Nanobody substitutions against a bacterial YCII-related domain-containing protein

Target, the YCII-related domain-containing protein: MQFLIFLYDATDAGAQERRARIRPDHLKRAEHFQHANHLLIGGALLNDAGDVIGSAAAIQFDTRAELDEWFNTDPYKLGNVWARMEVHNFRVAPHYNIQPIIKETH

Starting nanobody, numbered sequentially along its chain: EVQLVESGGGLVQPGGSLTLSCAASGSDLSISMMAWYRQAPGKKRELVAGIFISGVIFYMDSVKGRFTISRDNAKNSVYLQMNSLRAEDTAVYYCAAEDLTPSLKLYWGQGTLVTVSS

Computed backbone of the complex, before any changes:
Amino acid sequence: MQFLIFLYDATDAGAQERRARIRPDHLKRAEHFQHANHLLIGGALLNDAGDVIGSAAAIQFDTRAELDEWFNTDPYKLGNVWARMEVHNFRVAPHYNIQPIIKETH
Amino acid sequence: EVQLVESGGGLVQPGGSLTLSCAASGSDLSISMMAWYRQAPGKKRELVAGIFISGVIFYMDSVKGRFTISRDNAKNSVYLQMNSLRAEDTAVYYCAAEDLTPSLKLYWGQGTLVTVSS
């Protein structure tokens, strides 16, 4: 199943500092999910002024429950960077070279 | 496989202190995060505190200033120092660890009971 997701940051005064501090852990985890063909594209969501207000991604899992678990265990969620996730069912256009999810059974 | 063993729970009076310990063991440990969760009777399990592989620490708001998490990387162990304990801190405390693989698998300990009562 493919999803287009928007992850909106918390809006308190400390939120931007928390995002910067936690970003190395988030990117490390995201790298593992990208290598397993879960995370298809990801990036910062910007306002018109170019300020970071969240994240957006195209991501694939076998079930919605796995997506919810991914969100609830991400360093940005655990560290109170992401306040909520907006989820859309998605179909990547056929021109993209989407590889199947790599399953590790260890 | 990761195995987690908690210790240090017990009965304590309000305002008292306890130190919880969690030792991780197993083959091929690529742990991204270790954390403490708790579950009070009739409530959902909730995150209390954690430490990422980078050493960045996070706490739930209600325990900030009272609880301190630390890690000993040589022992693959995490500790939770709990000070100024309150009746609402009464719960089973679980150690959790996340593997760096994209399995979404959390490893859980069996839990240690903390009771804060007069």

None of these binders was made or assayed, so all structures and effects on binding are predictions.

Round 1. The binder's Lys105, in CDR3, has no steady contact with the target. What does K105Y do?

Result: Predicted binding is reduced, and the starting design remains the baseline. The variant cannot be placed reliably on the target, and the contacts do not explain why.

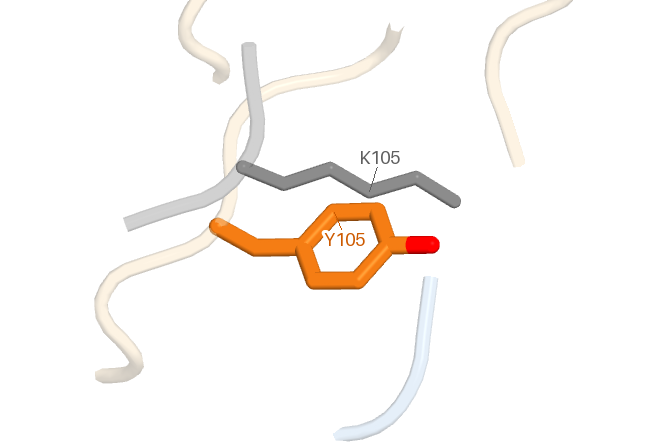
K105Y has no target residue near enough to draw; close-ups show old side chains in gray, new ones in orange and target residues in blue. Each close-up shows one of several predicted models, with close polar atoms joined by dashes; some don't hold up in repeat predictions, and the text doesn't count them.

Round 2. Glu98 in CDR3 forms a salt bridge with target Arg29. How does E98T fare?

Result: The substitution is predicted to be tolerated, but is not kept. The short, neutral threonine has no steady partner, which suggests that the salt bridge contributes little net benefit here.

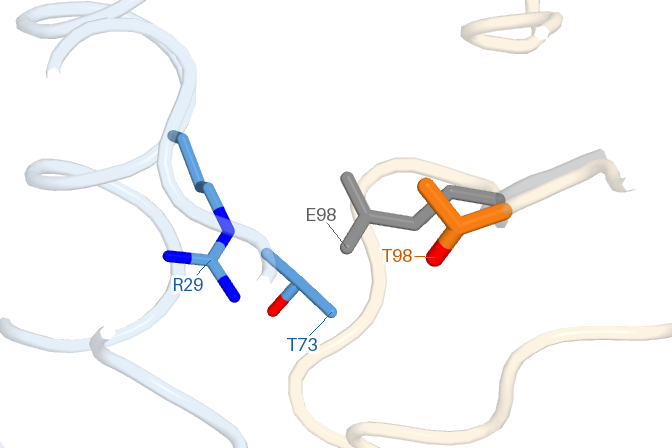
E98T with target Arg29 and Thr73.

Round 3. Phe58 in CDR2 rests on target Leu78, and Pro102 in CDR3 on target Phe33 and Ala36. What follows from F58D + P102A?

Result: The pair is predicted to weaken binding and is dropped. No dependable pose emerges. A charge beside leucine could be costly, as could losing proline's rigid ring, but the two effects cannot be separated.

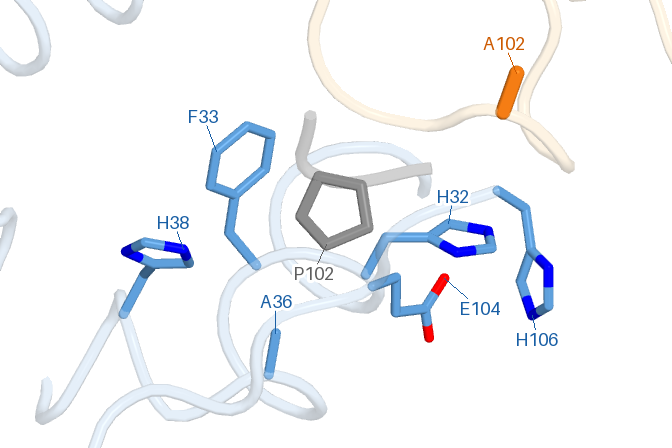
P102A, laid onto the baseline pose, with target His32, Phe33, Ala36 and His38.

Round 4. Phe52 in CDR2 lies against target Ile22, Asp25, Pro75 and Leu78. What is the effect of F52I?

Result: The modelled interface deteriorates, so Phe52 stays. The variant's placement is uncertain. Isoleucine is also hydrophobic, but its smaller, branched shape probably fits this patch less well than a flat ring.

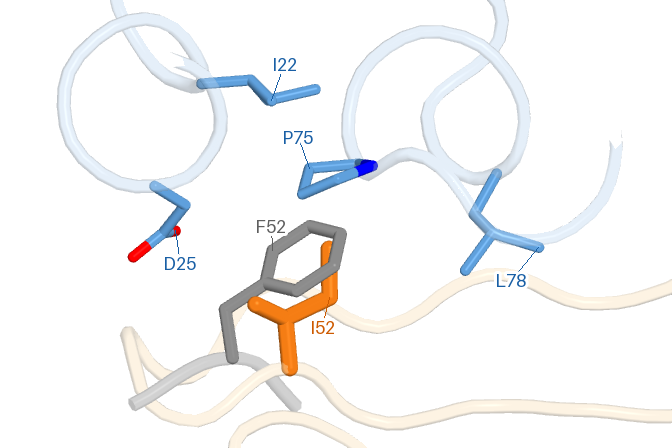
F52I with target Ile22, Asp25, Pro75 and Leu78.

Round 5. Leu104 in CDR3 sits among target Phe33, Phe61, Glu66, Glu69 and Trp70. How does L104Y compare?

Result: L104Y is predicted to be damaging and is set aside. There is no trustworthy pose to inspect, but tyrosine may be too bulky for the space between these residues.

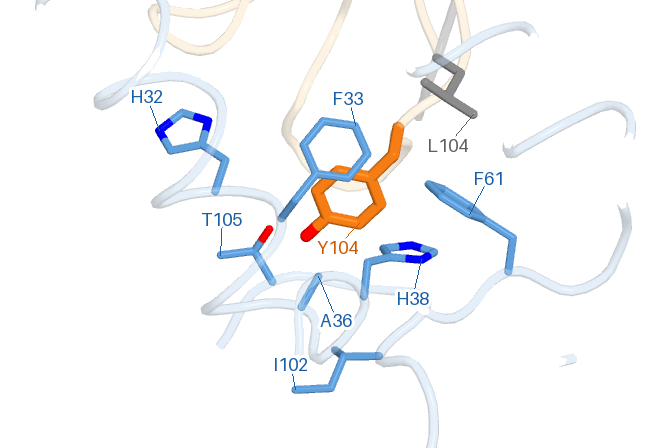
L104Y with target His32, Phe33, Ala36, His38 and Phe61.

Round 6. The same binder leucine touches both aromatic and acidic target side chains. What happens with L104D?

Result: Predicted binding is reduced, and the baseline stands. The variant finds no convincing position. Aspartate would plausibly be repelled by target Glu66 and Glu69 and be poorly solvated beside the aromatic rings.

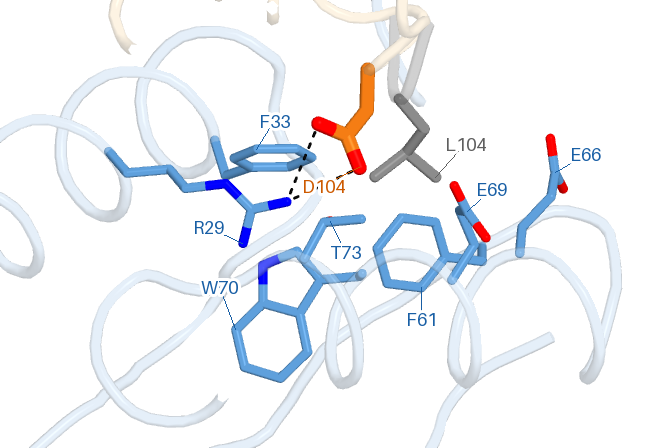
L104D with target Phe33, Phe61, Glu66, Glu69 and Trp70.

Round 7. The binder's Phe52 covers target Ile22, Asp25, Pro75 and Leu78. What does adding a hydroxyl through F52Y do?

Result: It is predicted to weaken binding and is not adopted. The bound arrangement is unresolved. Taken with F52I, this suggests a patch suited to phenylalanine's shape, with little room for a polar tip.

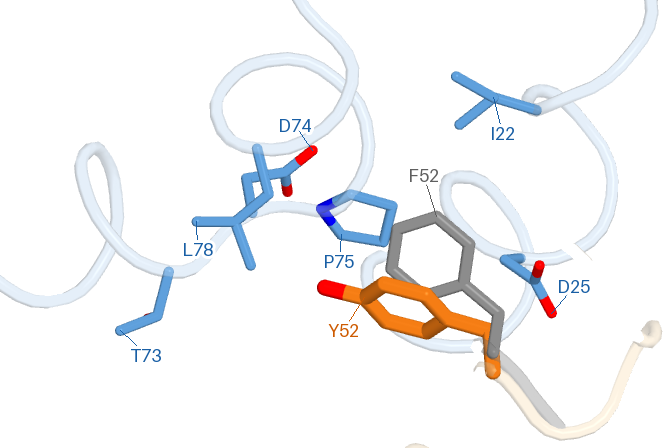
F52Y with target Ile22, Asp25, Asp74, Pro75 and Leu78.

Round 8. Binder Phe52 meets the patch around target Pro75, and binder Leu104 the one around target Trp70. How does F52V + L104A fare?

Result: The modelled interface deteriorates, and neither substitution is kept. No reliable pose is found. Shortening both side chains probably removes useful nonpolar packing, though the share of each is unknown.

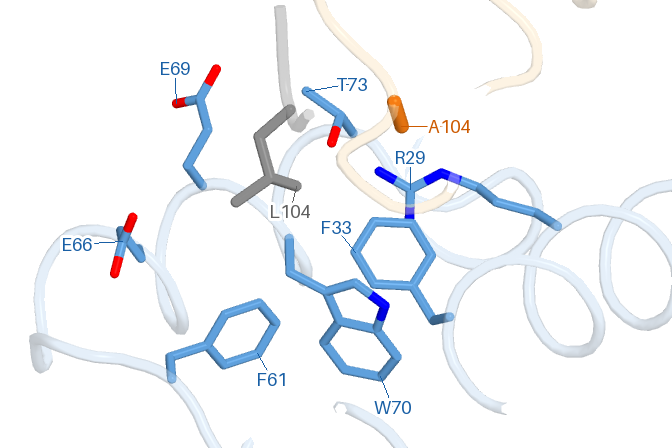
L104A, laid onto the baseline pose, with target Phe33, Phe61, Glu69 and Trp70.

Round 9. Ile57 in CDR2 only grazes target Arg21. What comes of I57T?

Result: Predicted binding is improved, and I57T enters the baseline. Threonine touches Arg21 just as lightly, so the contacts do not account for the gain. A smaller, polar side chain may simply suit the edge of the interface.

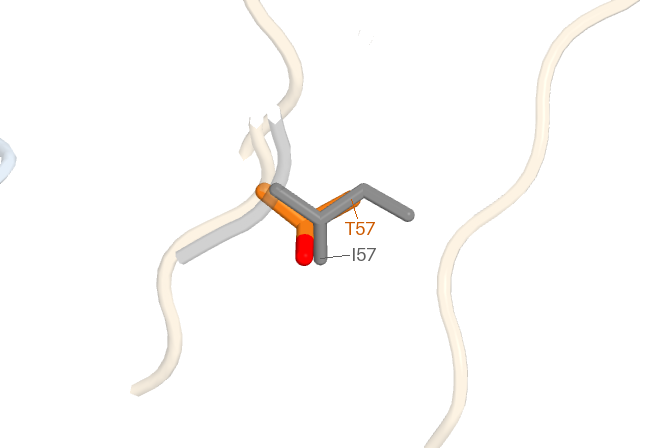
I57T, with no target residue close enough to draw.

Round 10. The binder's Lys105 still lacks a steady target partner. What does K105Y do with Thr57 in place?

Result: Predicted binding is essentially unchanged, and lysine stays. Tyr105 brushes target His106, while binder Pro102 loses its packing against target Phe33. The difference from round 1 suggests that this substitution's effect depends on the surrounding sequence.

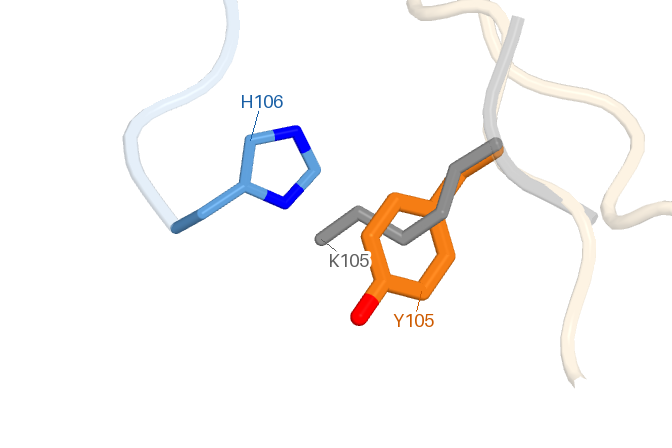
K105Y with target His106.

Round 11. Tyr107 in CDR3 makes no lasting contact with the target. How does Y107F compare?

Result: The change is predicted to be tolerated and is not carried forward. Phenylalanine does not engage the target either, so the hydroxyl appears to matter little.

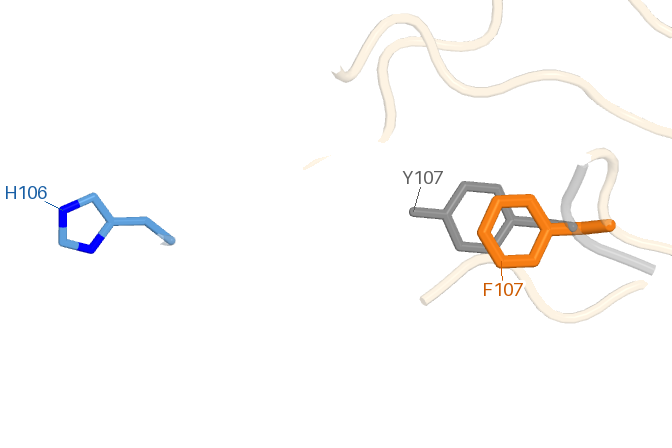
Y107F with target His106.

Round 12. Ser103 in CDR3 also has no regular target partner. What is the effect of S103Y?

Result: Predicted binding stays about level, leaving the baseline as it is. Tyr103 skims target Glu66, and binder Thr101 gains contact with target Glu104. However, binder Pro102 parts from target Phe33, and binder Leu104 from target Glu66, so gains and losses may cancel.

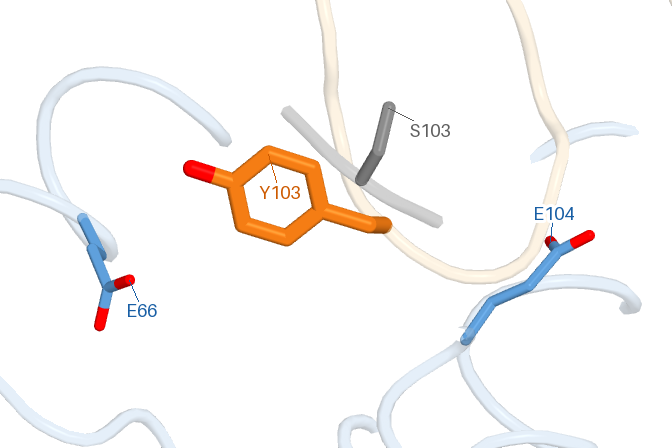
S103Y with target Glu66 and Glu104.

Round 13. In the baseline, binder Leu104 contacts target Phe33, Phe61, Glu66, Glu69 and Trp70. What happens with L104P?

Result: L104P is predicted to be advantageous and joins the baseline. Of those partners, proline retains only Phe33. Binder Pro102 loses that same residue, while Met33 in CDR1 gains contact with target Leu78. Since local packing shrinks, the benefit may come from proline restraining the loop while remaining compact and nonpolar.

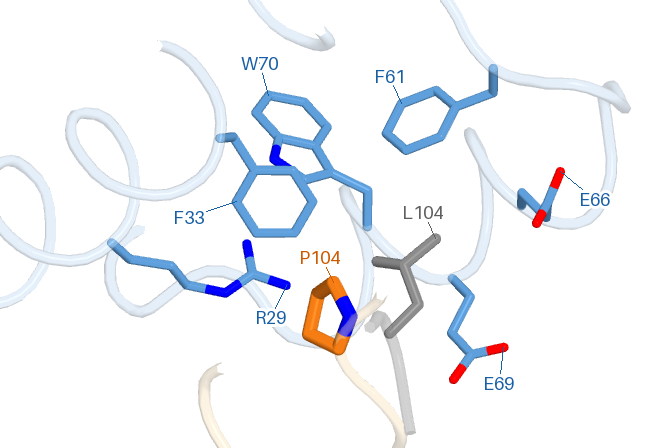
L104P with target Phe33, Phe61, Glu66, Glu69 and Trp70.

Round 14. In CDR3, Leu100 leans on target His32, and Lys105 has no steady contact. What follows from L100D + K105Y?

Result: The modelled interface improves, and both substitutions are carried forward. Asp100 still meets His32, and Tyr105 lies against target Glu66 and Glu69. Binder Pro102 picks up target Phe33 and Ala36, and binder Pro104 adds Glu66, although binder Ser54 loses a backbone hydrogen bond to target Asp25. CDR3 seems to sit more snugly. Neither substitution can take sole credit, and given its earlier results, tyrosine may help only alongside Pro104 or Asp100.

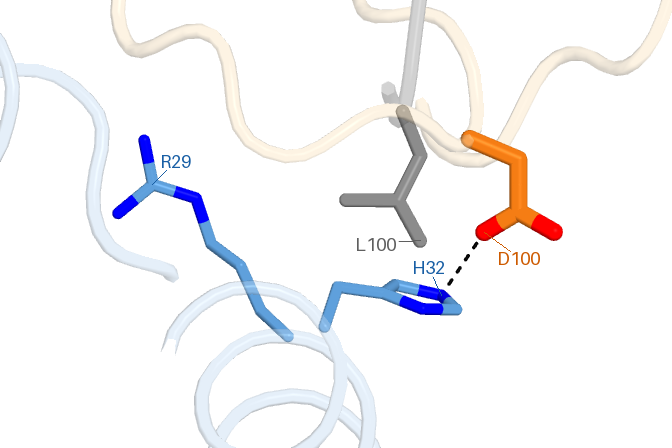
L100D with target Arg29 and His32.

Round 15. Binder Asp100 touches target His32. Binder Pro104 now contacts target Phe33, Glu66, Glu69 and Trp70, with a backbone hydrogen bond to Thr73. How does D100P + P104S fare?

Result: Predicted binding is sharply reduced, and the pair is discarded. The variant has no credible pose. Adding a proline at one site and removing it at another may reshape CDR3, and serine offers little to an aromatic patch.

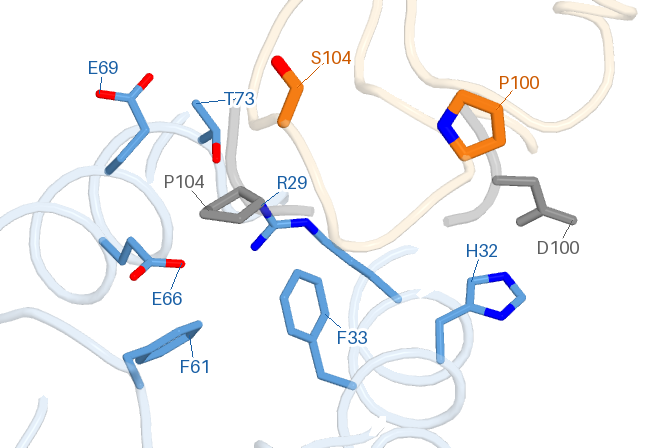
D100P + P104S, laid onto the baseline pose, with target His32, Phe33, Glu66, Glu69 and Thr73.

Round 16. Binder Glu98 packs against target Arg29 and forms a salt bridge with it, while binder Pro104 occupies the patch around target Phe33 and Trp70. What does E98W + P104M do?

Result: The combination is predicted to be severely damaging, so the baseline holds. Its position on the target is uncertain. Because E98T is tolerated in round 2, tryptophan's bulk or the loss of proline's rigidity seems a likelier cause than the missing salt bridge.

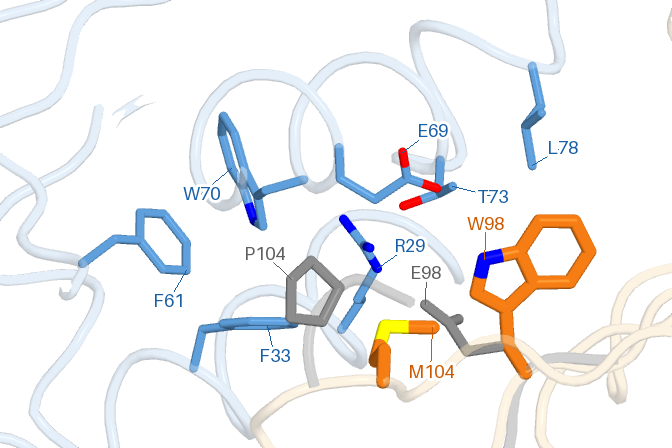
E98W + P104M, laid onto the baseline pose, with target Arg29, Phe33, Trp70 and Thr73.

Round 17. Phe58 in CDR2 still rests on target Leu78. What comes of F58V?

Result: F58V is predicted to strengthen binding and becomes part of the baseline. Valine contacts target Leu78 and Gly79, and binder Ser54 regains its backbone hydrogen bond to target Asp25. A smaller side chain that stays nonpolar may let CDR2 settle closer.

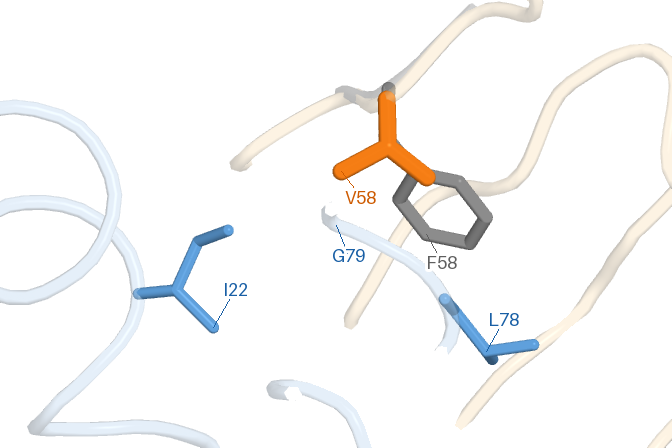
F58V with target Ile22, Leu78 and Gly79.

Round 18. Ser54 in CDR2 makes side-chain and backbone hydrogen bonds with target Asp25, while binder Asp100 now only brushes target His32. How does S54Q + D100Y compare?

Result: Predicted binding is reduced, and neither change is retained. Tyr100 packs against target Lys28 and His32, but Gln54 has no steady partner. The lost hydrogen bonds may outweigh the added packing, though neither substitution is tried alone.

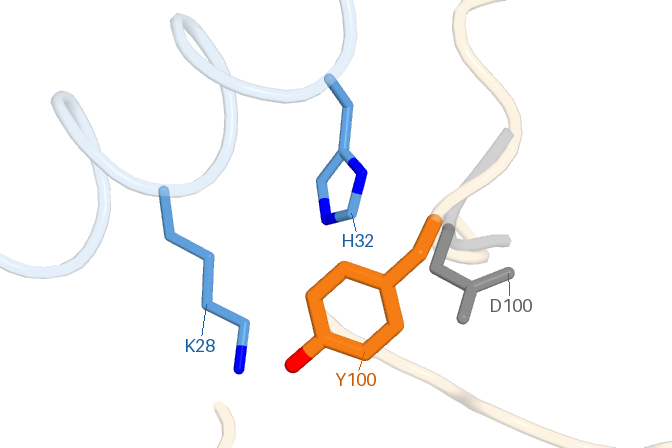
D100Y with target Lys28 and His32.

The best design overall carries I57T + F58V + L100D + L104P + K105Y. Its interface is modelled with confidence, and its predicted binding is greatly improved over the start.

Final nanobody: EVQLVESGGGLVQPGGSLTLSCAASGSDLSISMMAWYRQAPGKKRELVAGIFISGVTVYMDSVKGRFTISRDNAKNSVYLQMNSLRAEDTAVYYCAAEDDTPSPYLYWGQGTLVTVSS

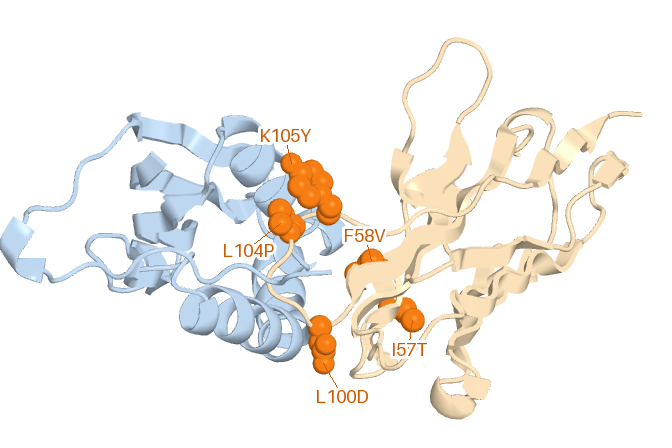
The final complex, with the target pale blue, the binder pale orange and side chains that differ from the start as orange spheres.

Around target Pro75 and Leu78, the predictions favor closely fitted nonpolar side chains: phenylalanine at binder position 52 and valine at 58, supported by Met33 and framework Leu47. Nearby, the binder's small Ser54 hydrogen-bonds to target Asp25. Target Arg21 receives packing from binder Val56 and a backbone hydrogen bond with position 57, where threonine is preferred to isoleucine.

In CDR3, the predictions favor a compact, rigid proline at 104 against target Phe33 and Trp70, with binder Pro102 beside target Phe33 and Ala36. In that setting, binder Asp100 and Tyr105 are favored as a pair, the tyrosine lying along target Glu66 and Glu69. Binder Glu98 pairs with target Arg29, although threonine can replace it in the starting design.

The predictions argue against isoleucine or tyrosine at binder position 52, and against tyrosine or aspartate at 104. With less certainty, because the evidence comes from paired substitutions, they also discourage aspartate at 58, tryptophan at 98, a longer side chain at 54, and removing or relocating the CDR3 prolines.